Changes to a nanobody designed against a cupin domain-containing protein

The surface that the nanobody covers is a patch of β-strands and adjoining loops on a cupin domain-containing protein from Actinomycetes. It offers exposed strand backbone, a group of hydrophobic side chains and several acidic residues.

Target sequence: MSDENTGSTGEIQLDNGVFRVTRWTIQPNGVIPMHKHEYEYVVIPMVTDAMHVRNSDGTSIVADLEAGVSYTRAAGSEHEVSNPDGTDDIVFVEVERL

Starting binder sequence: EVQLQASGGGLVQAGGSLRLSCAASGSISGLNNAAWYRQSPGKERELVAKSHHGKIHYADSVKGRFTISNDAAKNTVDLQMNSLKPEDTAVYYCNALVRPSPYDPILKIEVWGQGTQVTVSS

Co-folded model of the target and the binder:
Amino acid sequence: MSDENTGSTGEIQLDNGVFRVTRWTIQPNGVIPMHKHEYEYVVIPMVTDAMHVRNSDGTSIVADLEAGVSYTRAAGSEHEVSNPDGTDDIVFVEVERL
Amino acid sequence: EVQLQASGGGLVQAGGSLRLSCAASGSISGLNNAAWYRQSPGKERELVAKSHHGKIHYADSVKGRFTISNDAAKNTVDLQMNSLKPEDTAVYYCNALVRPSPYDPILKIEVWGQGTQVTVSS
Repeated sequence: MSDENTGSTGEIQLDNGVFRVTRWTIQPNGVIPMHKHEYEYVVIPMVTDAMHVRNSDGTSIVADLEAGVSYTRAAGSEHEVSNPDGTDDIVFVEVERL
Repeated sequence: EVQLQASGGGLVQAGGSLRLSCAASGSISGLNNAAWYRQSPGKERELVAKSHHGKIHYADSVKGRFTISNDAAKNTVDLQMNSLKPEDTAVYYCNALVRPSPYDPILKIEVWGQGTQVTVSS
């Protein structure tokens, strides 16, 4: 479901009790608000772009996405993700190991 | 700690040209992921030009007049500004994505330079 107040949408593509696969789209200047990941997950970028990450402790990083170049994140991370000054949608797939 | 230094601003008449440079202190291999922003008084900072993994984007207001480029000899990212208009008057800032660790291919830190004033008189 898209949330027009955030400029991001998450679409669950699969949830079989072992893996949950969600495709995220973040519009230019959109955000996925502060959230905590309960499970370890893989991020699979669908585009080449810069995705901004602000951690709950106030530190900031940039995920320098390349389409098709996947990476992992540990369970327990808590952050906000955004597309500030974006020119295109950021699109990535998250695969959580439940 | 990596720092960026923007330079090349000044006063120029409408129709003139300026070339801005963004230089890194210390060892930054390639300013491949760099951008130029500008901010006019009372307005939010806006993207002017961005280079990211060979993908170049320009704000509509500057297309055809501004060109972003790397200068490998100087280790700078430059912004050539031609056909300047009074509306281009602003403080111009550069930023870049820098690797905090030599082995992290994805996670970067965004670093900002101090601004350089560009004033275009009619």

All structures and shifts in binding described here are computed, and none has been measured. Every change is made in the binder, and the contact partners named belong to the target. Each mutant is built from and compared with the reference, the best design so far, initially the starting binder.

L97K+L107F+E110R alters CDR3, the third binding loop, where Leu97 rests on target Val62, Leu107 covers Ile61 and Ala63, and Glu110 grazes the target's His52 and Val62. Predicted affinity is much lower. No reliable pose emerges, possibly because a charged lysine is a poor partner for Val62, although the three effects cannot be separated.

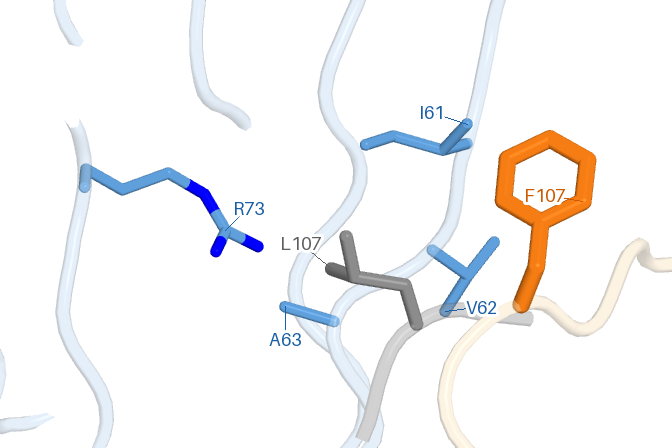
L107F laid onto the reference pose near target Ile61, Ala63 and Arg73, with the old side chain gray, the new one orange and target residues blue. Here and below, any dashes link polar atoms that lie close in one sampled model; some don't hold up in repeat predictions, and the text doesn't count them.

L97F replaces only the leucine against target Val62. The predicted effect is negative, and the binder's placement becomes uncertain. Phenylalanine is also hydrophobic, so size or shape probably matters here.

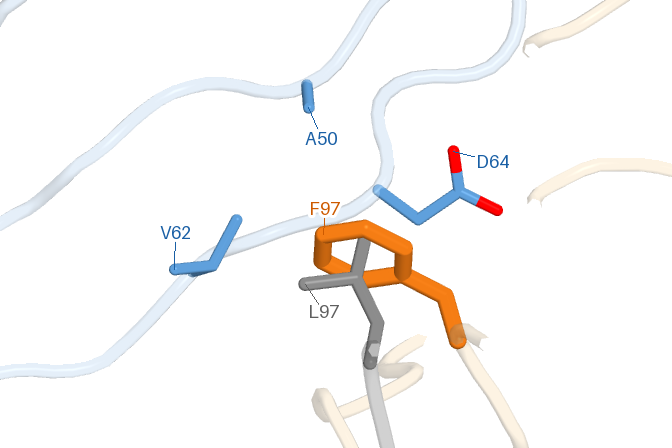
L97F beside target Ala50, Val62 and Asp64.

In H57S+I106V+K108Y, the original His57 touches target Thr87, Ile106 lies on Ala63 and Tyr71, and Lys108 forms a salt bridge with Asp64. Ile106 and Lys108 also hydrogen-bond, backbone to backbone, with Asp64 and Val62 respectively. This mutant is predicted to bind much worse. It has no dependable pose, but removing the charge opposite Asp64 is a plausible cause.

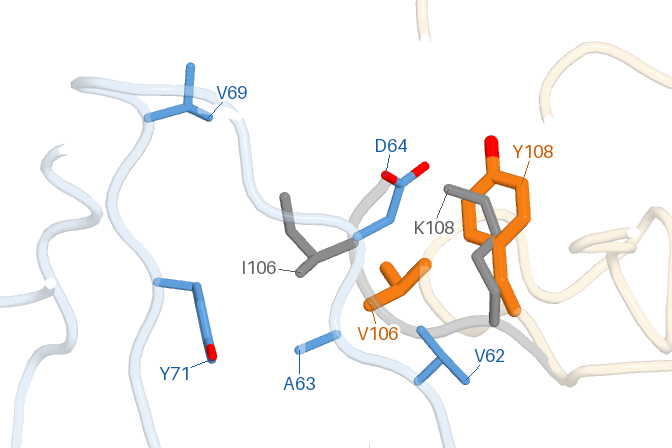
I106V and K108Y laid onto the reference pose near target Val62, Asp64 and Tyr71.

N33S+L97P+L107V replaces Asn33, which hydrogen-bonds to target Asp64, and the two leucines covering Ile61 to Ala63. The predicted effect is strongly negative. New contacts cannot be assigned, though the shorter side chains may fail to reach the target strand.

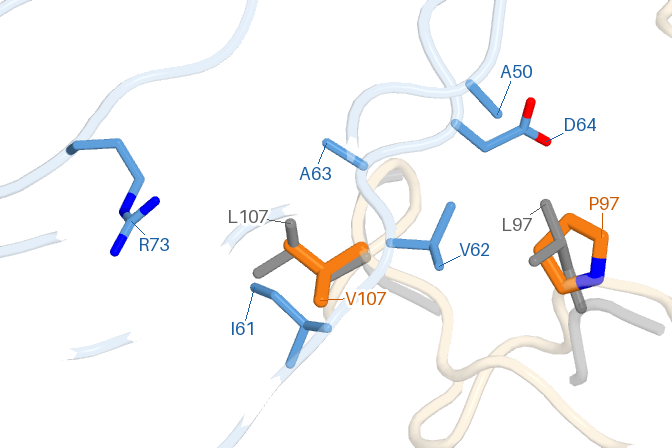
L107V and L97P along target Ile61 to Asp64.

L97I+I106R+E110Q changes both residues touching target Val62, along with the isoleucine on Ala63 and Tyr71. Much lower predicted affinity follows, with no settled pose. Altered branching at position 97 and a new charge at 106 could each disturb the packing.

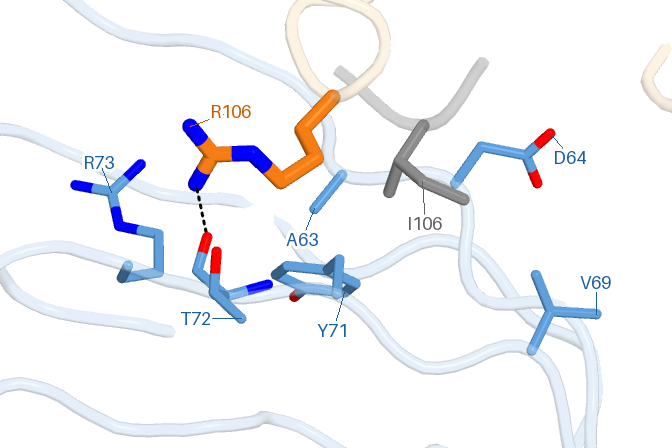
I106R near target Ala63, Tyr71 and Arg73.

H53Y exchanges a CDR2 histidine that sits against target Thr48, Asp64 and Glu66 and hydrogen-bonds to Asp64. The mutant is predicted to bind worse. Its geometry is uncertain, but the longer tyrosine may be unable to make that bond in the same space.

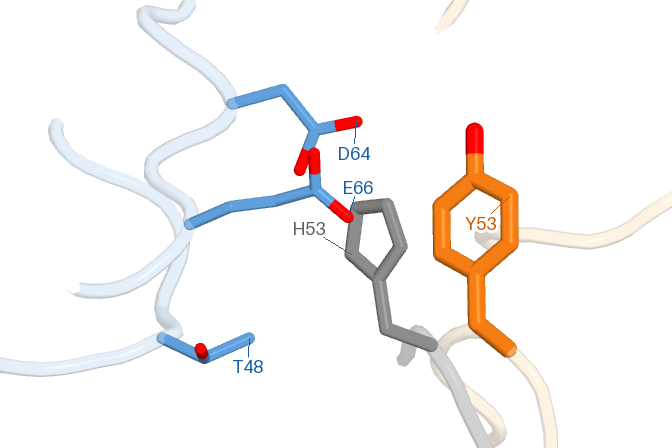
H53Y laid onto the reference pose beside target Thr48, Asp64 and Glu66.

I106R alone replaces the isoleucine lying on target Ala63 and Tyr71. Predicted affinity is lower, and the complex is poorly defined. A long, charged side chain presumably suits this nonpolar spot less than a compact hydrophobic one.

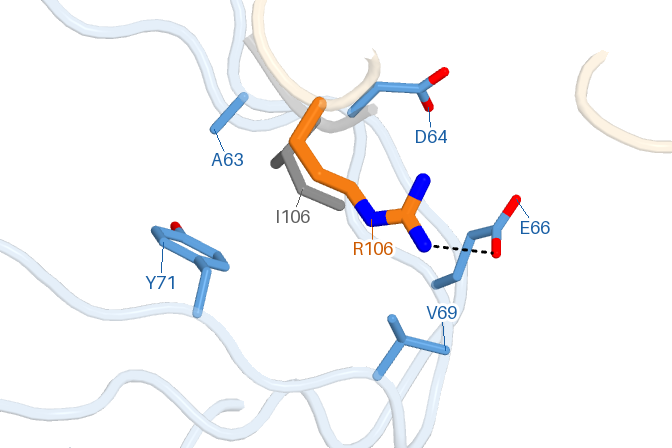
I106R beside target Ala63, Asp64 and Tyr71.

H52Y+L97N+K108R involves binder His52, which contacts target Thr48, Asp49 and Ala50 and bonds to Asp64, together with the leucine on Val62 and the lysine paired with Asp64. The predicted effect is large and negative. Without a trustworthy pose the cause stays open, though a polar asparagine facing Val62 is one candidate.

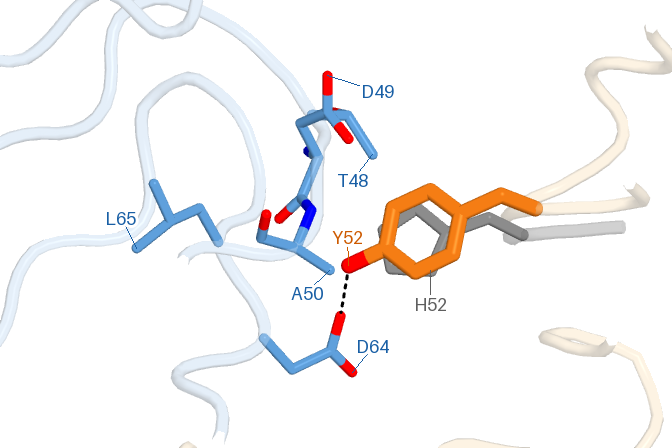
H52Y near target Thr48, Asp49, Ala50 and Asp64.

H53T+I106L+K108I changes three partners of target Asp64: the hydrogen-bonded histidine, the backbone-paired isoleucine and the salt-bridged lysine. Binding is predicted to be much worse. The binder cannot be placed with confidence, perhaps because Asp64 loses both its histidine and its countercharge.

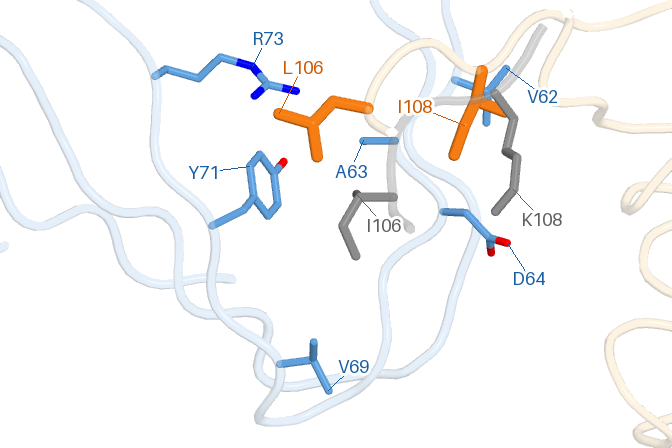
I106L and K108I laid onto the reference pose near target Val62, Asp64 and Tyr71.

L107F by itself replaces the leucine over target Ile61 and Ala63. Predicted affinity is higher, and this mutant becomes the reference. The ring keeps both contacts and also reaches Tyr71 and Arg73, so the gain likely comes from covering more of the strand surface. Evidently this change alone does not account for the result of L97K+L107F+E110R.

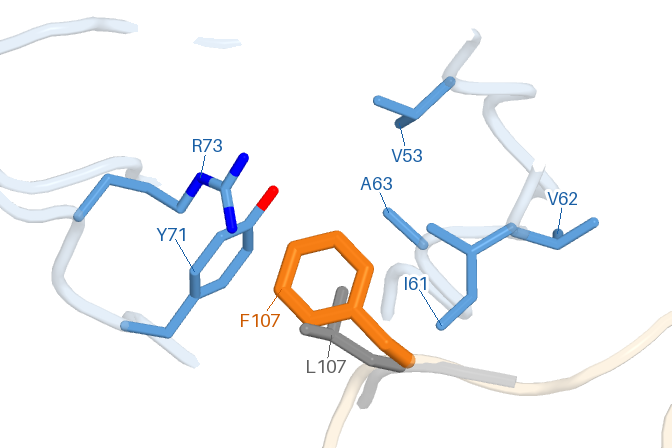
L107F among target Ile61, Ala63, Tyr71 and Arg73.

H57N swaps the histidine resting on target Thr87. The predicted effect is about neutral, so the reference stays. Asn57 hydrogen-bonds to Asp88 instead, while binder His52 gains packing against Asp64 and bonds to the backbones of Asp49 and Leu65. These additions bring no evident net benefit.

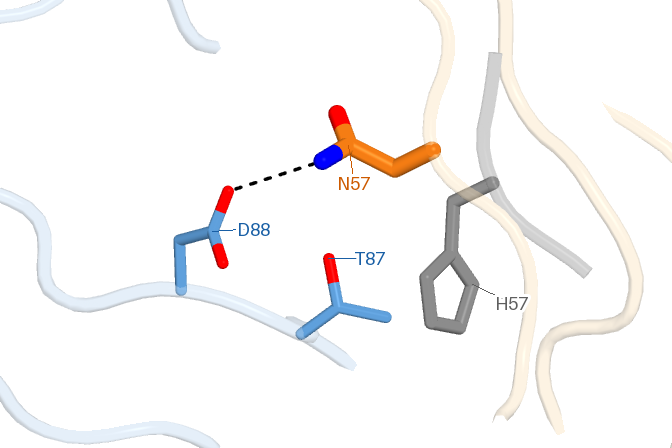
H57N beside target Thr87 and Asp88.

H52Y+I106V+I109D alters the histidine at target Thr48 to Ala50 and Asp64, the isoleucine on Ala63 and Tyr71, and Ile109, which has no lasting contact. The mutant is predicted to bind better, and all three changes are carried forward. Tyr52 lies on Asp49 and Ala50 without the Asp64 bond, Val106 keeps its backbone pairing and touches Asp64 and Tyr71, and Asp109 only brushes Ile61. Elsewhere, binder Lys55 trades its salt bridge with Asp88 for contact with Thr48, His57 bonds to Asp88, and Leu97 reaches Asp64. The benefit may lie in this wider adjustment and cannot be assigned to one change.

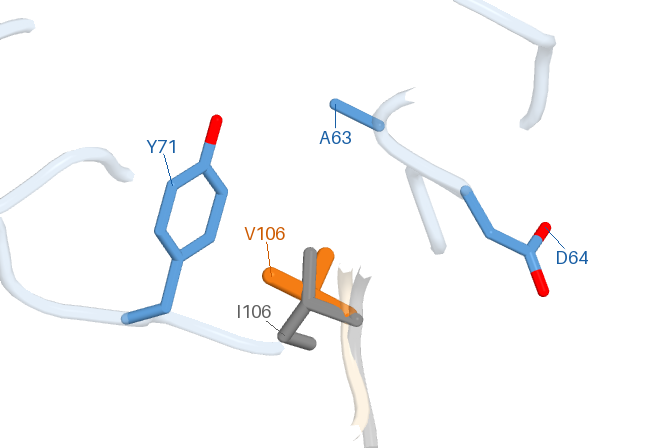
I106V beside target Ala63, Asp64 and Tyr71.

Y52H+H57N+F107P replaces the tyrosine on target Asp49 and Ala50, the histidine now bonded to Asp88, and the ring spanning Ile61, Ala63, Tyr71 and Arg73. Predicted affinity is far lower, with no clear pose. Since His52 and Asn57 are tolerated together in the H57N mutant, suspicion falls on proline, which removes the ring and may distort the paired backbone on either side.

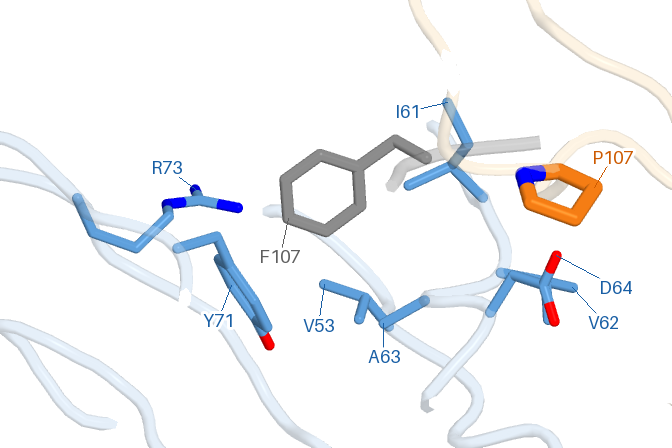
F107P laid onto the reference pose near target Ile61, Ala63, Tyr71 and Arg73.

R99P changes a CDR3 arginine that has no persistent target contact. Predicted affinity is essentially unchanged, and the change is not kept. Pro99 likewise stays off the target, which may explain the tolerance, although binder Val106 loses its packing against Asp64.

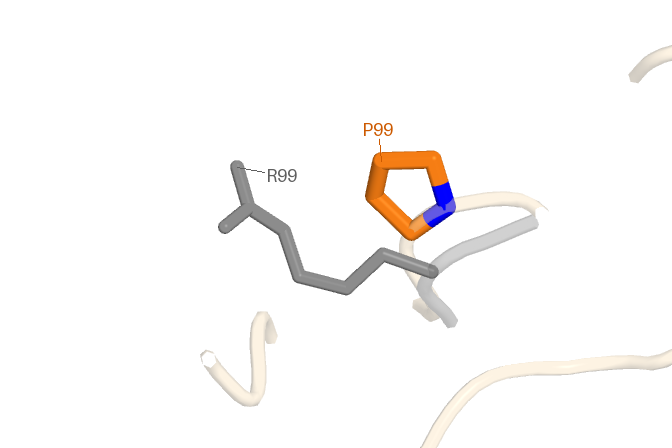
R99P, with no target residue close enough to draw.

Y52H+L97T+F107W affects the tyrosine at target Asp49 and Ala50, the leucine on Val62 and Asp64, and the phenylalanine over the patch around Ile61 and Tyr71. This combination is predicted to bind far worse, and its contacts are unresolved. Threonine may be too small and polar for Val62, or tryptophan too bulky for its site.

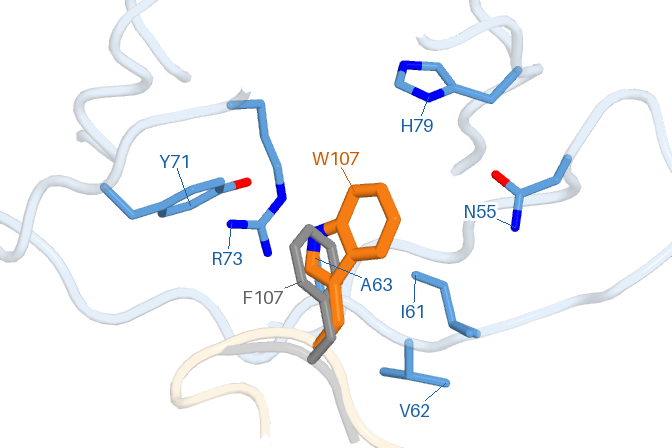
F107W among target Ile61, Ala63, Tyr71 and Arg73.

In K50N+Y52W+E110D, the original Lys50 forms a salt bridge with target Asp49, Tyr52 lies on Asp49 and Ala50, and Glu110 touches Val62. The predicted effect is strongly negative. No convincing pose is found, but losing a positive charge beside an aspartate and enlarging the nearby ring could both contribute.

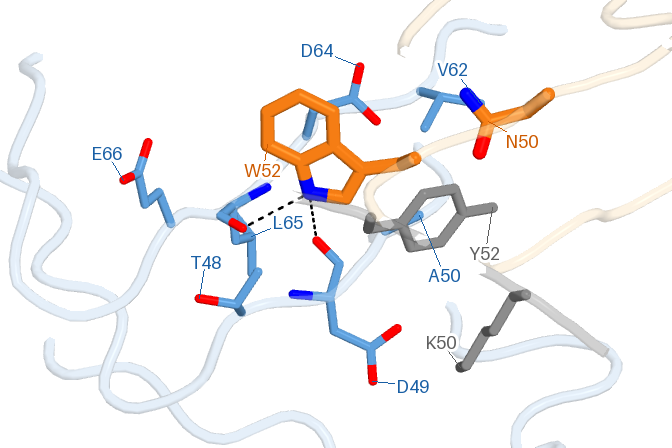
Y52W and K50N near target Thr48, Asp49 and Ala50.

Y52H+H57S+F107P again changes the residues facing target Asp49 and Ala50, Asp88, and the patch around Tyr71. Predicted affinity is much lower, and the pose is doubtful. The result is similar with serine or asparagine at position 57, which points to the shared changes, most plausibly the proline.

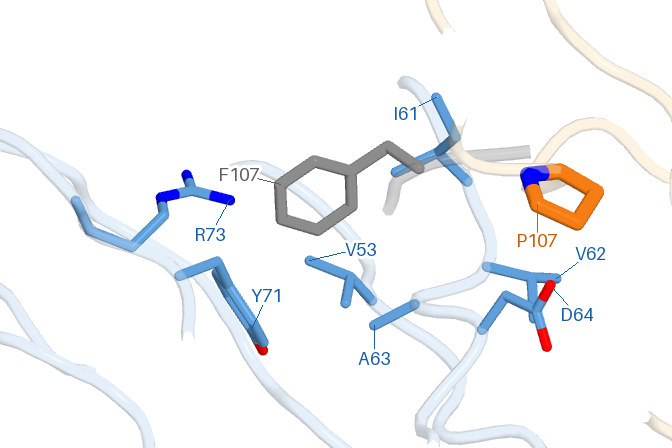
F107P laid onto the reference pose beside target Ile61 to Asp64, Tyr71 and Arg73.

I28T+H57N+P100I replaces the histidine bonded to target Asp88 and two residues without stable contacts, Ile28 and Pro100. The predicted effect is positive, making this the new reference. Ile100 now lies against Ile61, Asn57 preserves the Asp88 bond, and Thr28 remains off the interface. Binder Lys55 gains a hydrogen bond to the Thr48 backbone, while Val106 loses its packing against Asp64. Because H57N alone is neutral in an earlier reference, the added hydrophobic contact is a likely contributor, though no mutant isolates it.

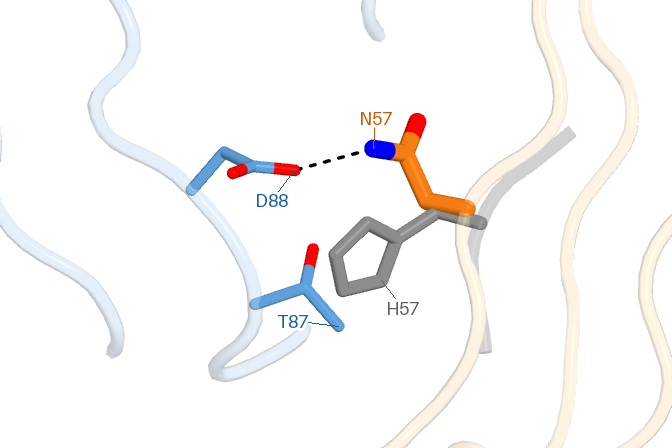
H57N next to target Thr87 and Asp88.

This last mutant is the best design overall. It carries I28T+H52Y+H57N+P100I+I106V+L107F+I109D, has a confidently modelled interface, and is predicted to bind far better than the starting binder.

Final binder sequence: EVQLQASGGGLVQAGGSLRLSCAASGSTSGLNNAAWYRQSPGKERELVAKSYHGKINYADSVKGRFTISNDAAKNTVDLQMNSLKPEDTAVYYCNALVRISPYDPVFKDEVWGQGTQVTVSS

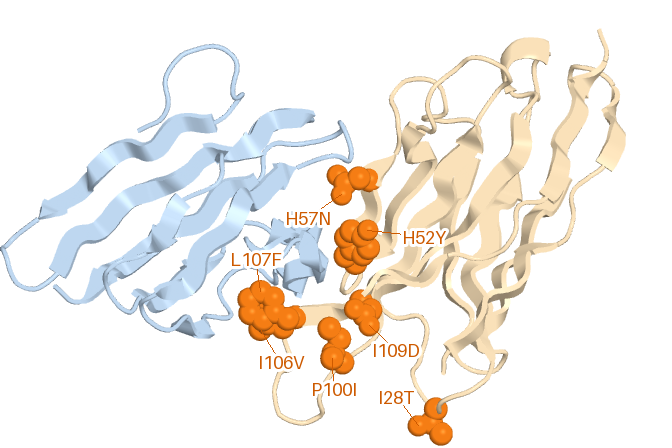
The final complex, with the target pale blue, the binder pale orange and side chains that differ from the start as orange spheres.

For this target, the predictions favor a CDR3 that pairs its backbone with target Val62 and Asp64 through positions 108 and 106 and covers the surrounding strands with hydrophobic side chains. Phenylalanine at 107 is the one gain traced to a single change. Leucine is preferred at 97, isoleucine or valine suits 106, and isoleucine at 100 may usefully extend the coverage of Ile61.

They also favor polar and positive partners for the target's aspartates: binder Asn33, His53 and Lys108 around Asp64, Lys50 at Asp49 and Asp85, Tyr37 at Asp85, and asparagine or histidine at 57 for Asp88. Tyrosine or histidine at 52 can cover Asp49 and Ala50. Phenylalanine at 97, tyrosine at 53 and arginine at 106 are each disfavored on their own. Polar residues at 97, proline at 107 and loss of the lysine at 50 or 108 also look best avoided, although that evidence comes only from combined changes.